User: The target is a HEAT repeat domain-containing protein from unclassified Bacillota, possibly just one domain of it, and the binder is an antibody Fv. Where do they meet?

Target sequence: MEHSFSPEQLRRILGSAEGRQLLALLASGGGERLRQAADAAKQGDHARAMELLRPVLNTEQAQALLRKLNG

Starting design: VH: QVQLQQSGAELMNPGASVKISCKSTGYTFTGYFMEWVKQRPGHGLEWMGEIFPALGLTNHNEKFKGKAIFTADASSNTAYMELSSLTSEDSAVYYCARNNRLDLIGLDYWGQGTLVTVSA VL: DVLMTQTPLSLPVSLGDQASISCRSSQTLVDSDGDTYLEWYLQKPGQSPKLLIYKVSNRYSGVPDRVSGSGSGTDFTLKISRVEAEDLGVYYCFQNRHATLTFGGGTKLEIK

Predicted complex (target, then binder):
Amino acid sequence: MEHSFSPEQLRRILGSAEGRQLLALLASGGGERLRQAADAAKQGDHARAMELLRPVLNTEQAQALLRKLNG
Amino acid sequence: QVQLQQSGAELMNPGASVKISCKSTGYTFTGYFMEWVKQRPGHGLEWMGEIFPALGLTNHNEKFKGKAIFTADASSNTAYMELSSLTSEDSAVYYCARNNRLDLIGLDYWGQGTLVTVSA
Amino acid sequence: DVLMTQTPLSLPVSLGDQASISCRSSQTLVDSDGDTYLEWYLQKPGQSPKLLIYKVSNRYSGVPDRVSGSGSGTDFTLKISRVEAEDLGVYYCFQNRHATLTFGGGTKLEIK
Repeated sequence: MEHSFSPEQLRRILGSAEGRQLLALLASGGGERLRQAADAAKQGDHARAMELLRPVLNTEQAQALLRKLNG
Repeated sequence: QVQLQQSGAELMNPGASVKISCKSTGYTFTGYFMEWVKQRPGHGLEWMGEIFPALGLTNHNEKFKGKAIFTADASSNTAYMELSSLTSEDSAVYYCARNNRLDLIGLDYWGQGTLVTVSA
Repeated sequence: DVLMTQTPLSLPVSLGDQASISCRSSQTLVDSDGDTYLEWYLQKPGQSPKLLIYKVSNRYSGVPDRVSGSGSGTDFTLKISRVEAEDLGVYYCFQNRHATLTFGGGTKLEIK
């Protein structure tokens, strides 16, 4: 949703159970997809980063976690 | 079957550095945080820090910043901890443990421990 | 850092007795998801620690039902209804909620 995360937002995500669970979910099929998405985001290609993550983000588990993180 | 296999015991001189390995089998290595835990003889368990191998992200217990460095090699499914500037206070058994944050269970699998002895 | 305080430090028992171990945290262990990230571990002599209980009261696989956890917020209890020889060792509570993870000081369950 948001086009950027501040360092403080990232620390909050990593500091919550939901955020750490989401990271684990995104890497559960292997870390390559997540690493490629992180690389795309570093290059400013947020559309590609989202497309790489979309298959996992569209799962019921990920959507539930995203709702909790945004609440 | 999930298994964490640690490298063998080390006898070290003061001031040296040592690197301990923790090889994972039976699960997707990059999908879990790896925790490092210290236990001095006759003492309890002390959390040192962690790594998320997929991104190389680390968190430290502040006490161990500058003492411990955590790395991971996804191609060999191995996490590493390097201890620097060794003193007698570093003589301990060191464990790696998988933190199952995918299922929110906790430290469900542990390595067998690596004894580090720093000579006087 | 979250301080985890266990009592007692040593708990001598006879086989068949009930054992009760207290753990208190200096901050709430409830996270934004409403769950409480308090775990219990047993370390038998010469072995690595083993997970017993997660999220306060859930028994990990293979843990007998005579081992139970309870509590809320900052005040937690581990109970063993009929102590057997395999239950002897050092019990640690652990919080998995905050950025710096912390163990309690341990409680040694031993024979009188």

Reply: The site is helical. The heavy chain covers a hydrophobic patch that includes target L14, L23, A24 and L34, along with the polar R20 and Q21, while the light chain lies against target A17 and E18. Binder residues carry H: or L: for heavy or light, target residues have no prefix, and numbering is sequential along each chain. All structures and changes in binding here are predictions, not measurements.

User: What does L:T100→P do in CDR-L3?

Reply: It is computed to be favorable and is carried forward. Neither residue makes a lasting target contact, but the neighbors engage: L:R97 gains a backbone hydrogen bond with A17 and a salt bridge with E18, and L:A99 a backbone hydrogen bond with G15. Hydrogen bonds from H:T30 to G31 and L:S32 to E18 disappear. Proline may restrain the loop in a shape that suits the helix.

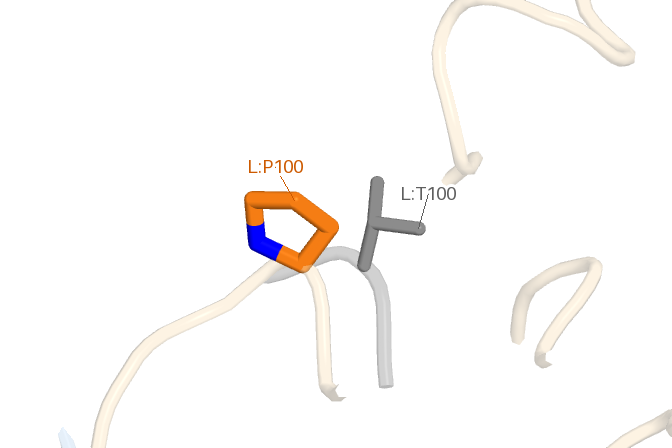
L:T100→P is shown with the old side chain gray and the new one orange; target residues, blue in close-ups, are too distant to appear. Only one of the repeated predictions is pictured each time, with dashes for its possible hydrogen bonds; the text counts only contacts that most of the models share.

User: And L:A99→V, next door?

Reply: This is also computed to be favorable, so it stays. Valine still rests on G15, although both new backbone hydrogen bonds are lost and H:T30 regains its bond to G31. A larger nonpolar side chain may fit better over the open surface that glycine leaves on a helix.

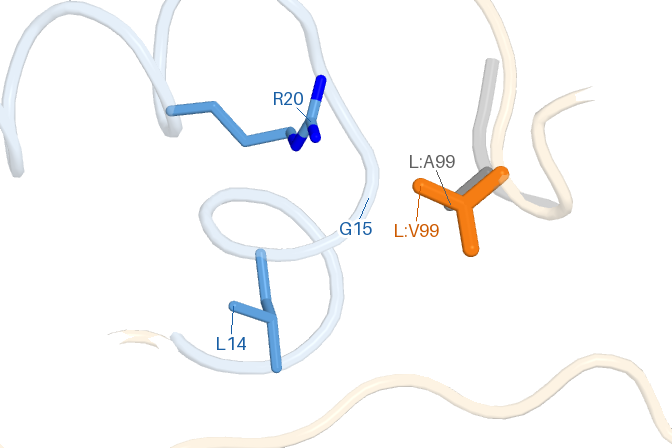
L:A99→V is shown with target L14, G15 and R20.

User: What about L:V56→L in CDR-L2?

Reply: The substitution is computed to be favorable and joins the other two in the best design so far. Neither side chain touches the target steadily, and H:T30 loses its bond to G31, so the contacts do not explain the gain.

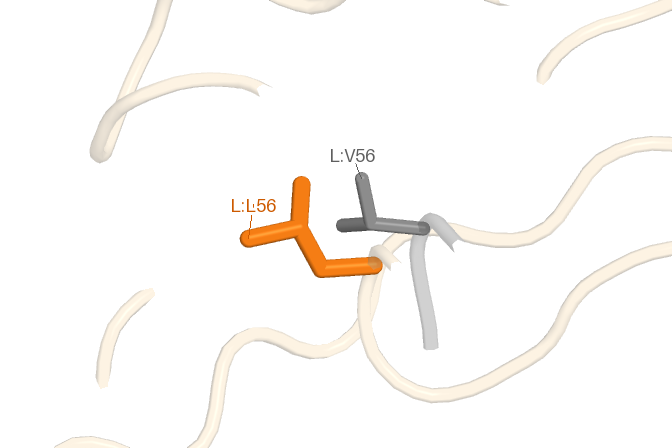
L:V56→L is shown with no target residue near enough to draw.

User: How does H:F33→E/H:L57→F/H:R101→A fare?

Reply: This mutant is computed to be strongly unfavorable and is dropped. H:F33 and H:R101 both lie against R20, whereas their replacements only graze it. At H:57, phenylalanine keeps leucine's contact with L14 but loses L10. Stripping the packing from R20 is a plausible cost, though the three effects cannot be separated.

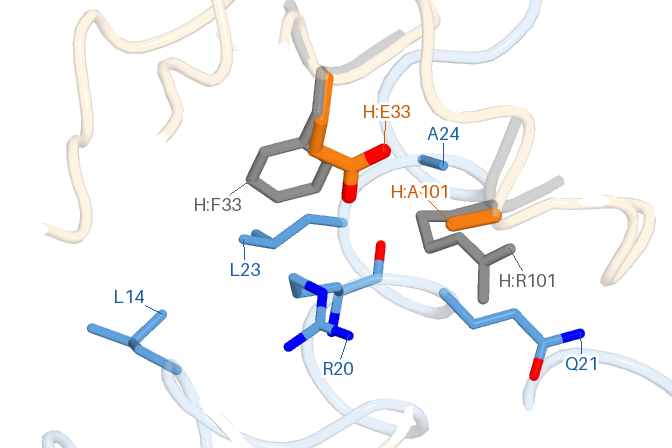
H:R101→A and H:F33→E are shown with target L14, R20, Q21, L23 and A24.

User: What happens with H:L104→N in CDR-H3?

Reply: It is computed to be unfavorable, so leucine remains. Packing against Q21 gives way to a hydrogen bond with it, and H:R101 picks up contacts with A17 and Q21. The new bond may not repay the lost packing and the cost of taking an amide out of water.

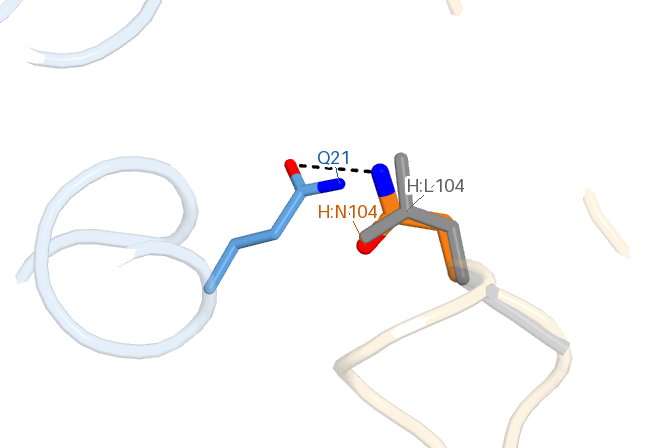
H:L104→N is shown beside target Q21.

User: And H:F33→I/H:L55→F/H:R101→S?

Reply: Together they are computed to be strongly unfavorable, and none is kept. H:I33 still meets R20, but H:S101 hardly reaches it. At H:55, phenylalanine adds L23 and A27 to leucine's contact with L34. Meanwhile H:F52 shifts from A24 and A27 to L14 and R20, and H:L102 loses A24. The new ring may displace existing packing, but any of the substitutions could be responsible.

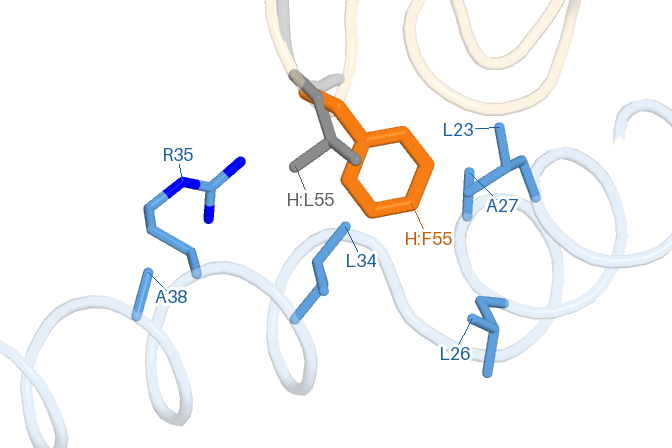
H:L55→F is shown with target L23, L26, A27, L34, R35 and A38.

User: What does H:G31→F do in CDR-H1?

Reply: The change is computed to be strongly unfavorable and is discarded. Glycine only brushes A24 and A27, while phenylalanine presses against A27 and S28. That added contact does not explain the loss; perhaps the loop needs glycine's small size or backbone freedom.

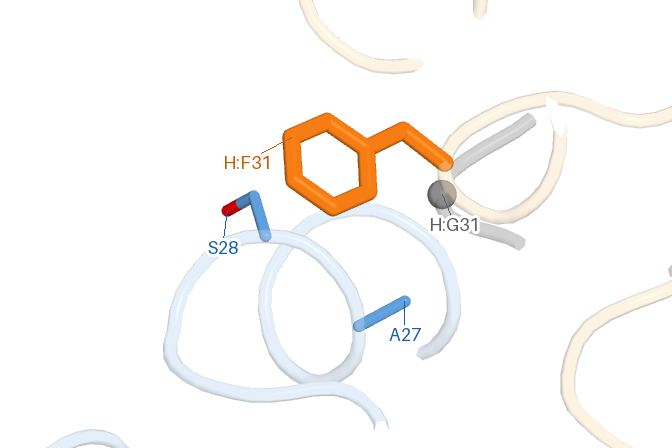
H:G31→F is shown next to target A27 and S28.

User: What about H:F33→L on its own?

Reply: It is computed to be strongly unfavorable, so phenylalanine stays. Leucine still touches R20, and H:F52 even gains L34. The ring itself probably matters, since a flat aromatic face can interact with arginine's charged group as an aliphatic chain cannot. That also fits the mutants carrying glutamate or isoleucine here.

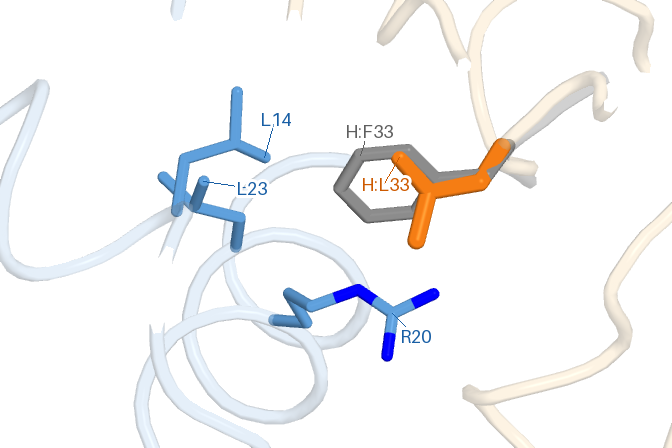
H:F33→L is shown with target L14, R20 and L23.

User: How does H:R101→Y compare?

Reply: Against the best design so far, it is computed to be unfavorable and is set aside. Tyrosine removes a positive charge beside R20, hydrogen-bonds to that residue and adds contact with A17. However, the salt bridge from L:R97 to E18 and the packing of L:L101 against R20 both vanish, which may outweigh the local relief.

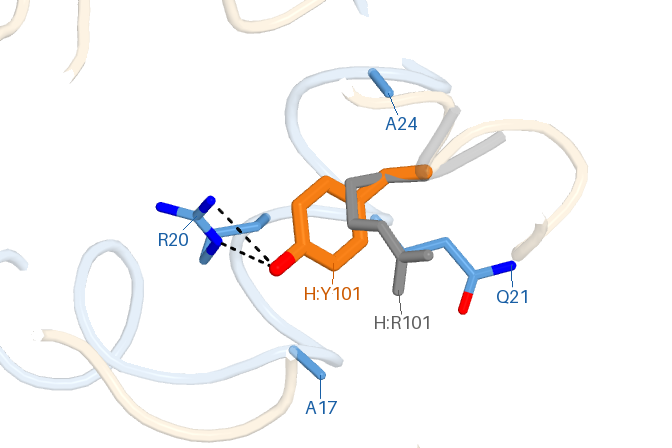
H:R101→Y is shown with target A17, R20, Q21 and A24.

User: And H:L102→V?

Reply: This one is computed to be about neutral, and leucine is retained. Leucine spans A24, L25 and S28; valine keeps only A24 but forms a backbone hydrogen bond to Q21. H:T30 also bonds to G31 and H:F52 reaches L34, so gains and losses may cancel.

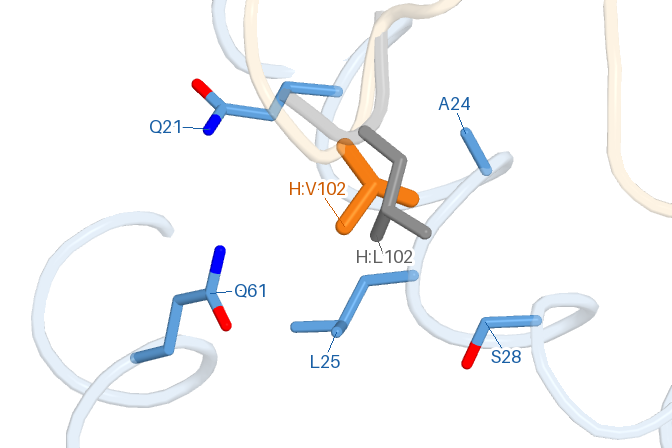
H:L102→V is shown with target Q21, A24, L25, S28 and Q61.

User: What comes of H:A54→W in CDR-H2?

Reply: It is computed to be strongly unfavorable and is not adopted. Alanine sits just within reach of A27, G31, L34 and R35. Tryptophan cannot be placed reliably, so its contacts are unknown and crowding is only a guess.

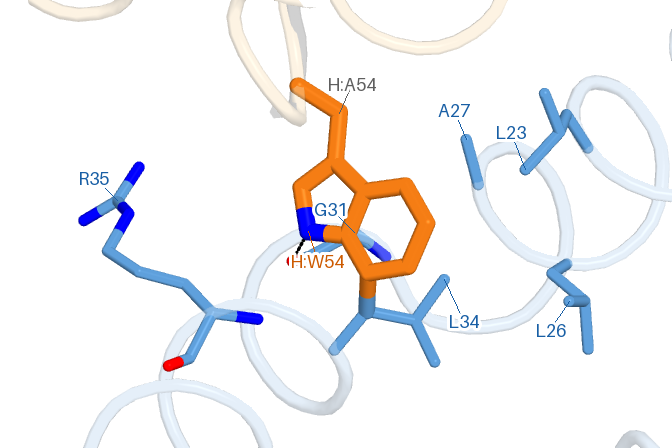
H:A54→W is shown with target L23, L26, A27, G31, L34 and R35.

User: How about H:R101→I/L:R97→Y/L:L101→E?

Reply: The combination is computed to be favorable and becomes the best design so far. H:I101 keeps the packing against R20 without arginine's like charge, and adds contact and a backbone hydrogen bond with Q21. L:E101 forms a salt bridge with R20 where leucine offered only packing, although H:E35 loses its own bridge to R20. L:Y97 replaces the salt bridge to E18 with a hydrogen bond and lies against A17 and E18. Around Q21, H:L102 takes over the packing from H:L104, and L:Y37 adds a hydrogen bond. Better charge matching around R20 is a reasonable explanation, but no single substitution can be credited.

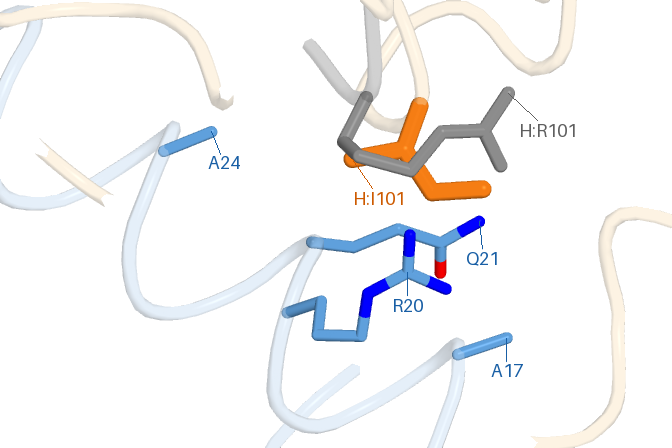
H:R101→I is shown with target A17, R20, Q21 and A24.

User: What does H:A54→Y do to that design?

Reply: It is computed to be unfavorable, so alanine stays. Tyrosine makes fuller contact with R35, but Q21 loses its hydrogen bond with H:I101 and its packing with H:L102. Taken with tryptophan, this suggests that a large ring here disturbs how the antibody sits.

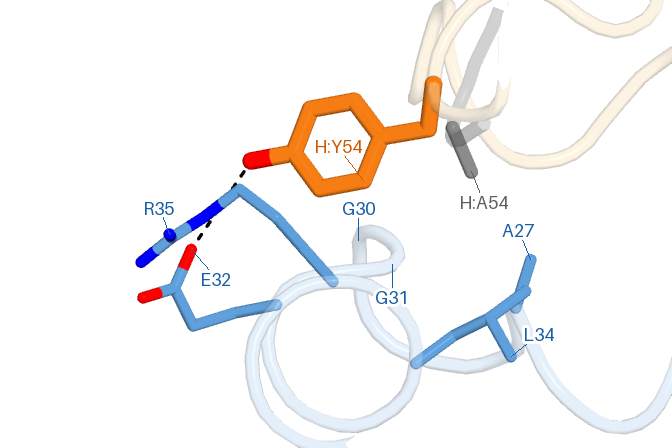
H:A54→Y is shown with target A27, G30, G31, E32, L34 and R35.

User: And H:T30→P in CDR-H1?

Reply: Binding is computed to be essentially unchanged, and the substitution is left out. Threonine skims A27 and G31, whereas proline settles against G30, as does H:T28. This edge of the interface seems to tolerate the exchange.

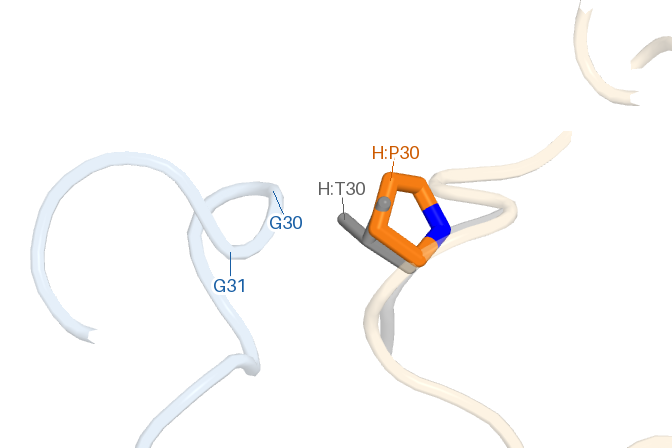
H:T30→P is shown near target G30 and G31.

User: What is the effect of H:N59→R in CDR-H2?

Reply: The effect is computed to be unfavorable, and asparagine remains. Arginine still touches L14 but gives up the hydrogen bond to its backbone. The H:I101 bond and H:L102 packing at Q21 also go, as does a contact between L:V99 and R20. The short amide appears better sized for reaching the target backbone.

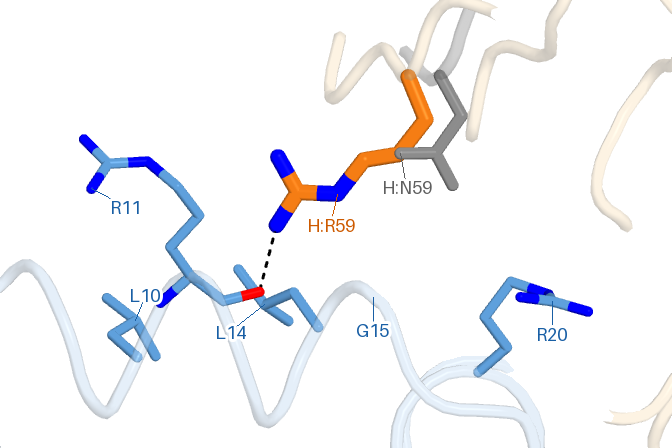
H:N59→R is shown with target L10, R11, L14, G15 and R20.

User: What about L:E101→R?

Reply: Reversing this charge is computed to be strongly unfavorable, so glutamate is kept. Packing against R20 persists, but the salt bridge becomes a pairing of positive charges. The same contacts of H:I101, H:L102 and L:V99 are lost as in the previous mutant, despite gains such as H:F33 reaching L23. Repulsion from R20 is the likely cause.

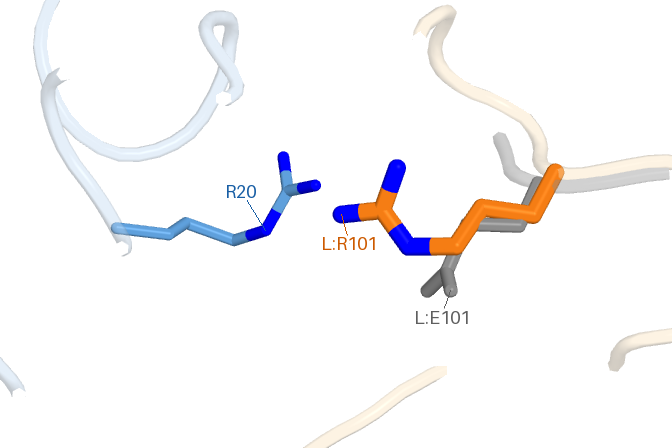
L:E101→R is shown beside target R20.

User: How does H:I101→Y/H:L102→S/L:E101→F turn out?

Reply: It is computed to be strongly unfavorable and is dropped. H:Y101 adds contact with A17 and a hydrogen bond to R20 but lacks the backbone bond to Q21. H:S102 keeps A24 while losing Q21 and L25, and L:F101 touches R20 with no salt bridge. Lost charge pairing and thinner packing may both contribute.

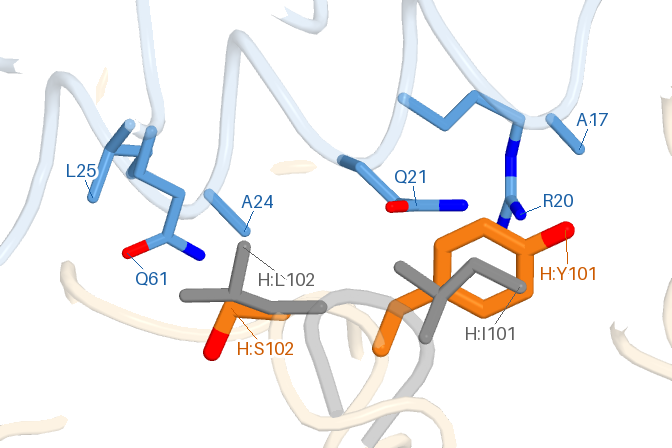
H:I101→Y and H:L102→S are shown with target A17, R20, Q21, A24, L25 and Q61.

User: And H:T30→G/H:F52→K/L:S32→G?

Reply: This mutant is computed to be strongly unfavorable and is not carried forward. H:F52 covers L23, A24, A27 and L34, of which lysine retains only L23. H:I101 also loses its bond to Q21, and L:V99 its contact with R20. The glycines replace residues with only glancing contacts, so putting a charge on the hydrophobic patch is the main suspect, though looser loops could matter too.

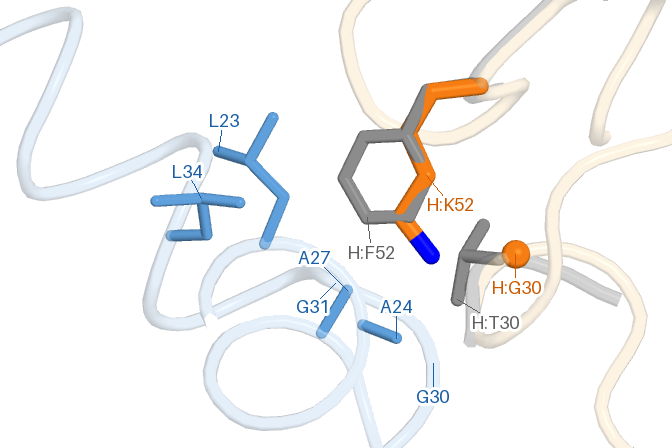
H:F52→K and H:T30→G are shown with target L23, A24, A27, G30, G31 and L34.

User: Which design is best overall, and what does this target want from a binder?

Reply: The best carries H:R101→I/L:V56→L/L:R97→Y/L:A99→V/L:T100→P/L:L101→E. Relative to the start, this set is computed to be strongly favorable, and its interface is predicted with confidence.

Final design: VH: QVQLQQSGAELMNPGASVKISCKSTGYTFTGYFMEWVKQRPGHGLEWMGEIFPALGLTNHNEKFKGKAIFTADASSNTAYMELSSLTSEDSAVYYCARNNILDLIGLDYWGQGTLVTVSA VL: DVLMTQTPLSLPVSLGDQASISCRSSQTLVDSDGDTYLEWYLQKPGQSPKLLIYKLSNRYSGVPDRVSGSGSGTDFTLKISRVEAEDLGVYYCFQNYHVPETFGGGTKLEIK

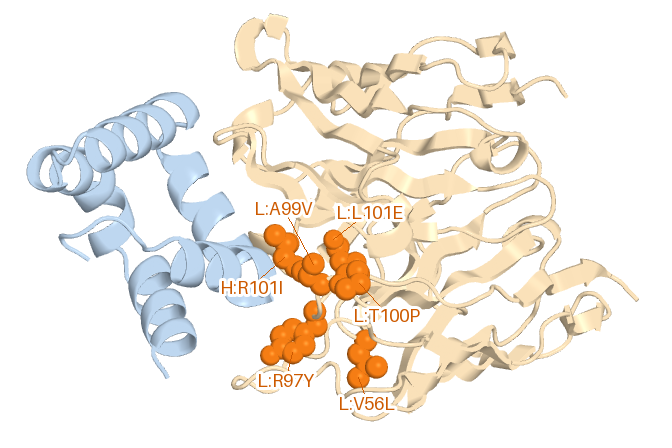
The final complex is shown with the target pale blue, the binder pale orange and side chains that differ from the start as orange spheres.

The predictions favor surrounding target R20 with an aromatic ring at H:33, an uncharged aliphatic side chain at H:101, and acidic partners at H:50 and L:101. Nearby, L:Y37 and L:Y97 lie against A17 and hydrogen-bond to Q21 and E18, respectively. The support for H:I101, L:Y97 and L:E101 comes mainly from their effect as a group.

On the hydrophobic patch, the favored design has H:F52 flanked by leucines at H:55, H:57 and H:102, with valine tolerated at H:102. The short amide of H:N59 holds the backbone of L14. Valine at L:99 suits the surface at G15, while L:P100 and L:L56 are predicted to help without steady target contact.

The predictions argue against positive charge at L:101, losing the ring at H:33, large aromatics at H:31 or H:54, asparagine in place of H:L104 and, less certainly, charge at H:52. An added contact or hydrogen bond is not enough by itself, especially when existing interactions around R20 and Q21 are lost in exchange.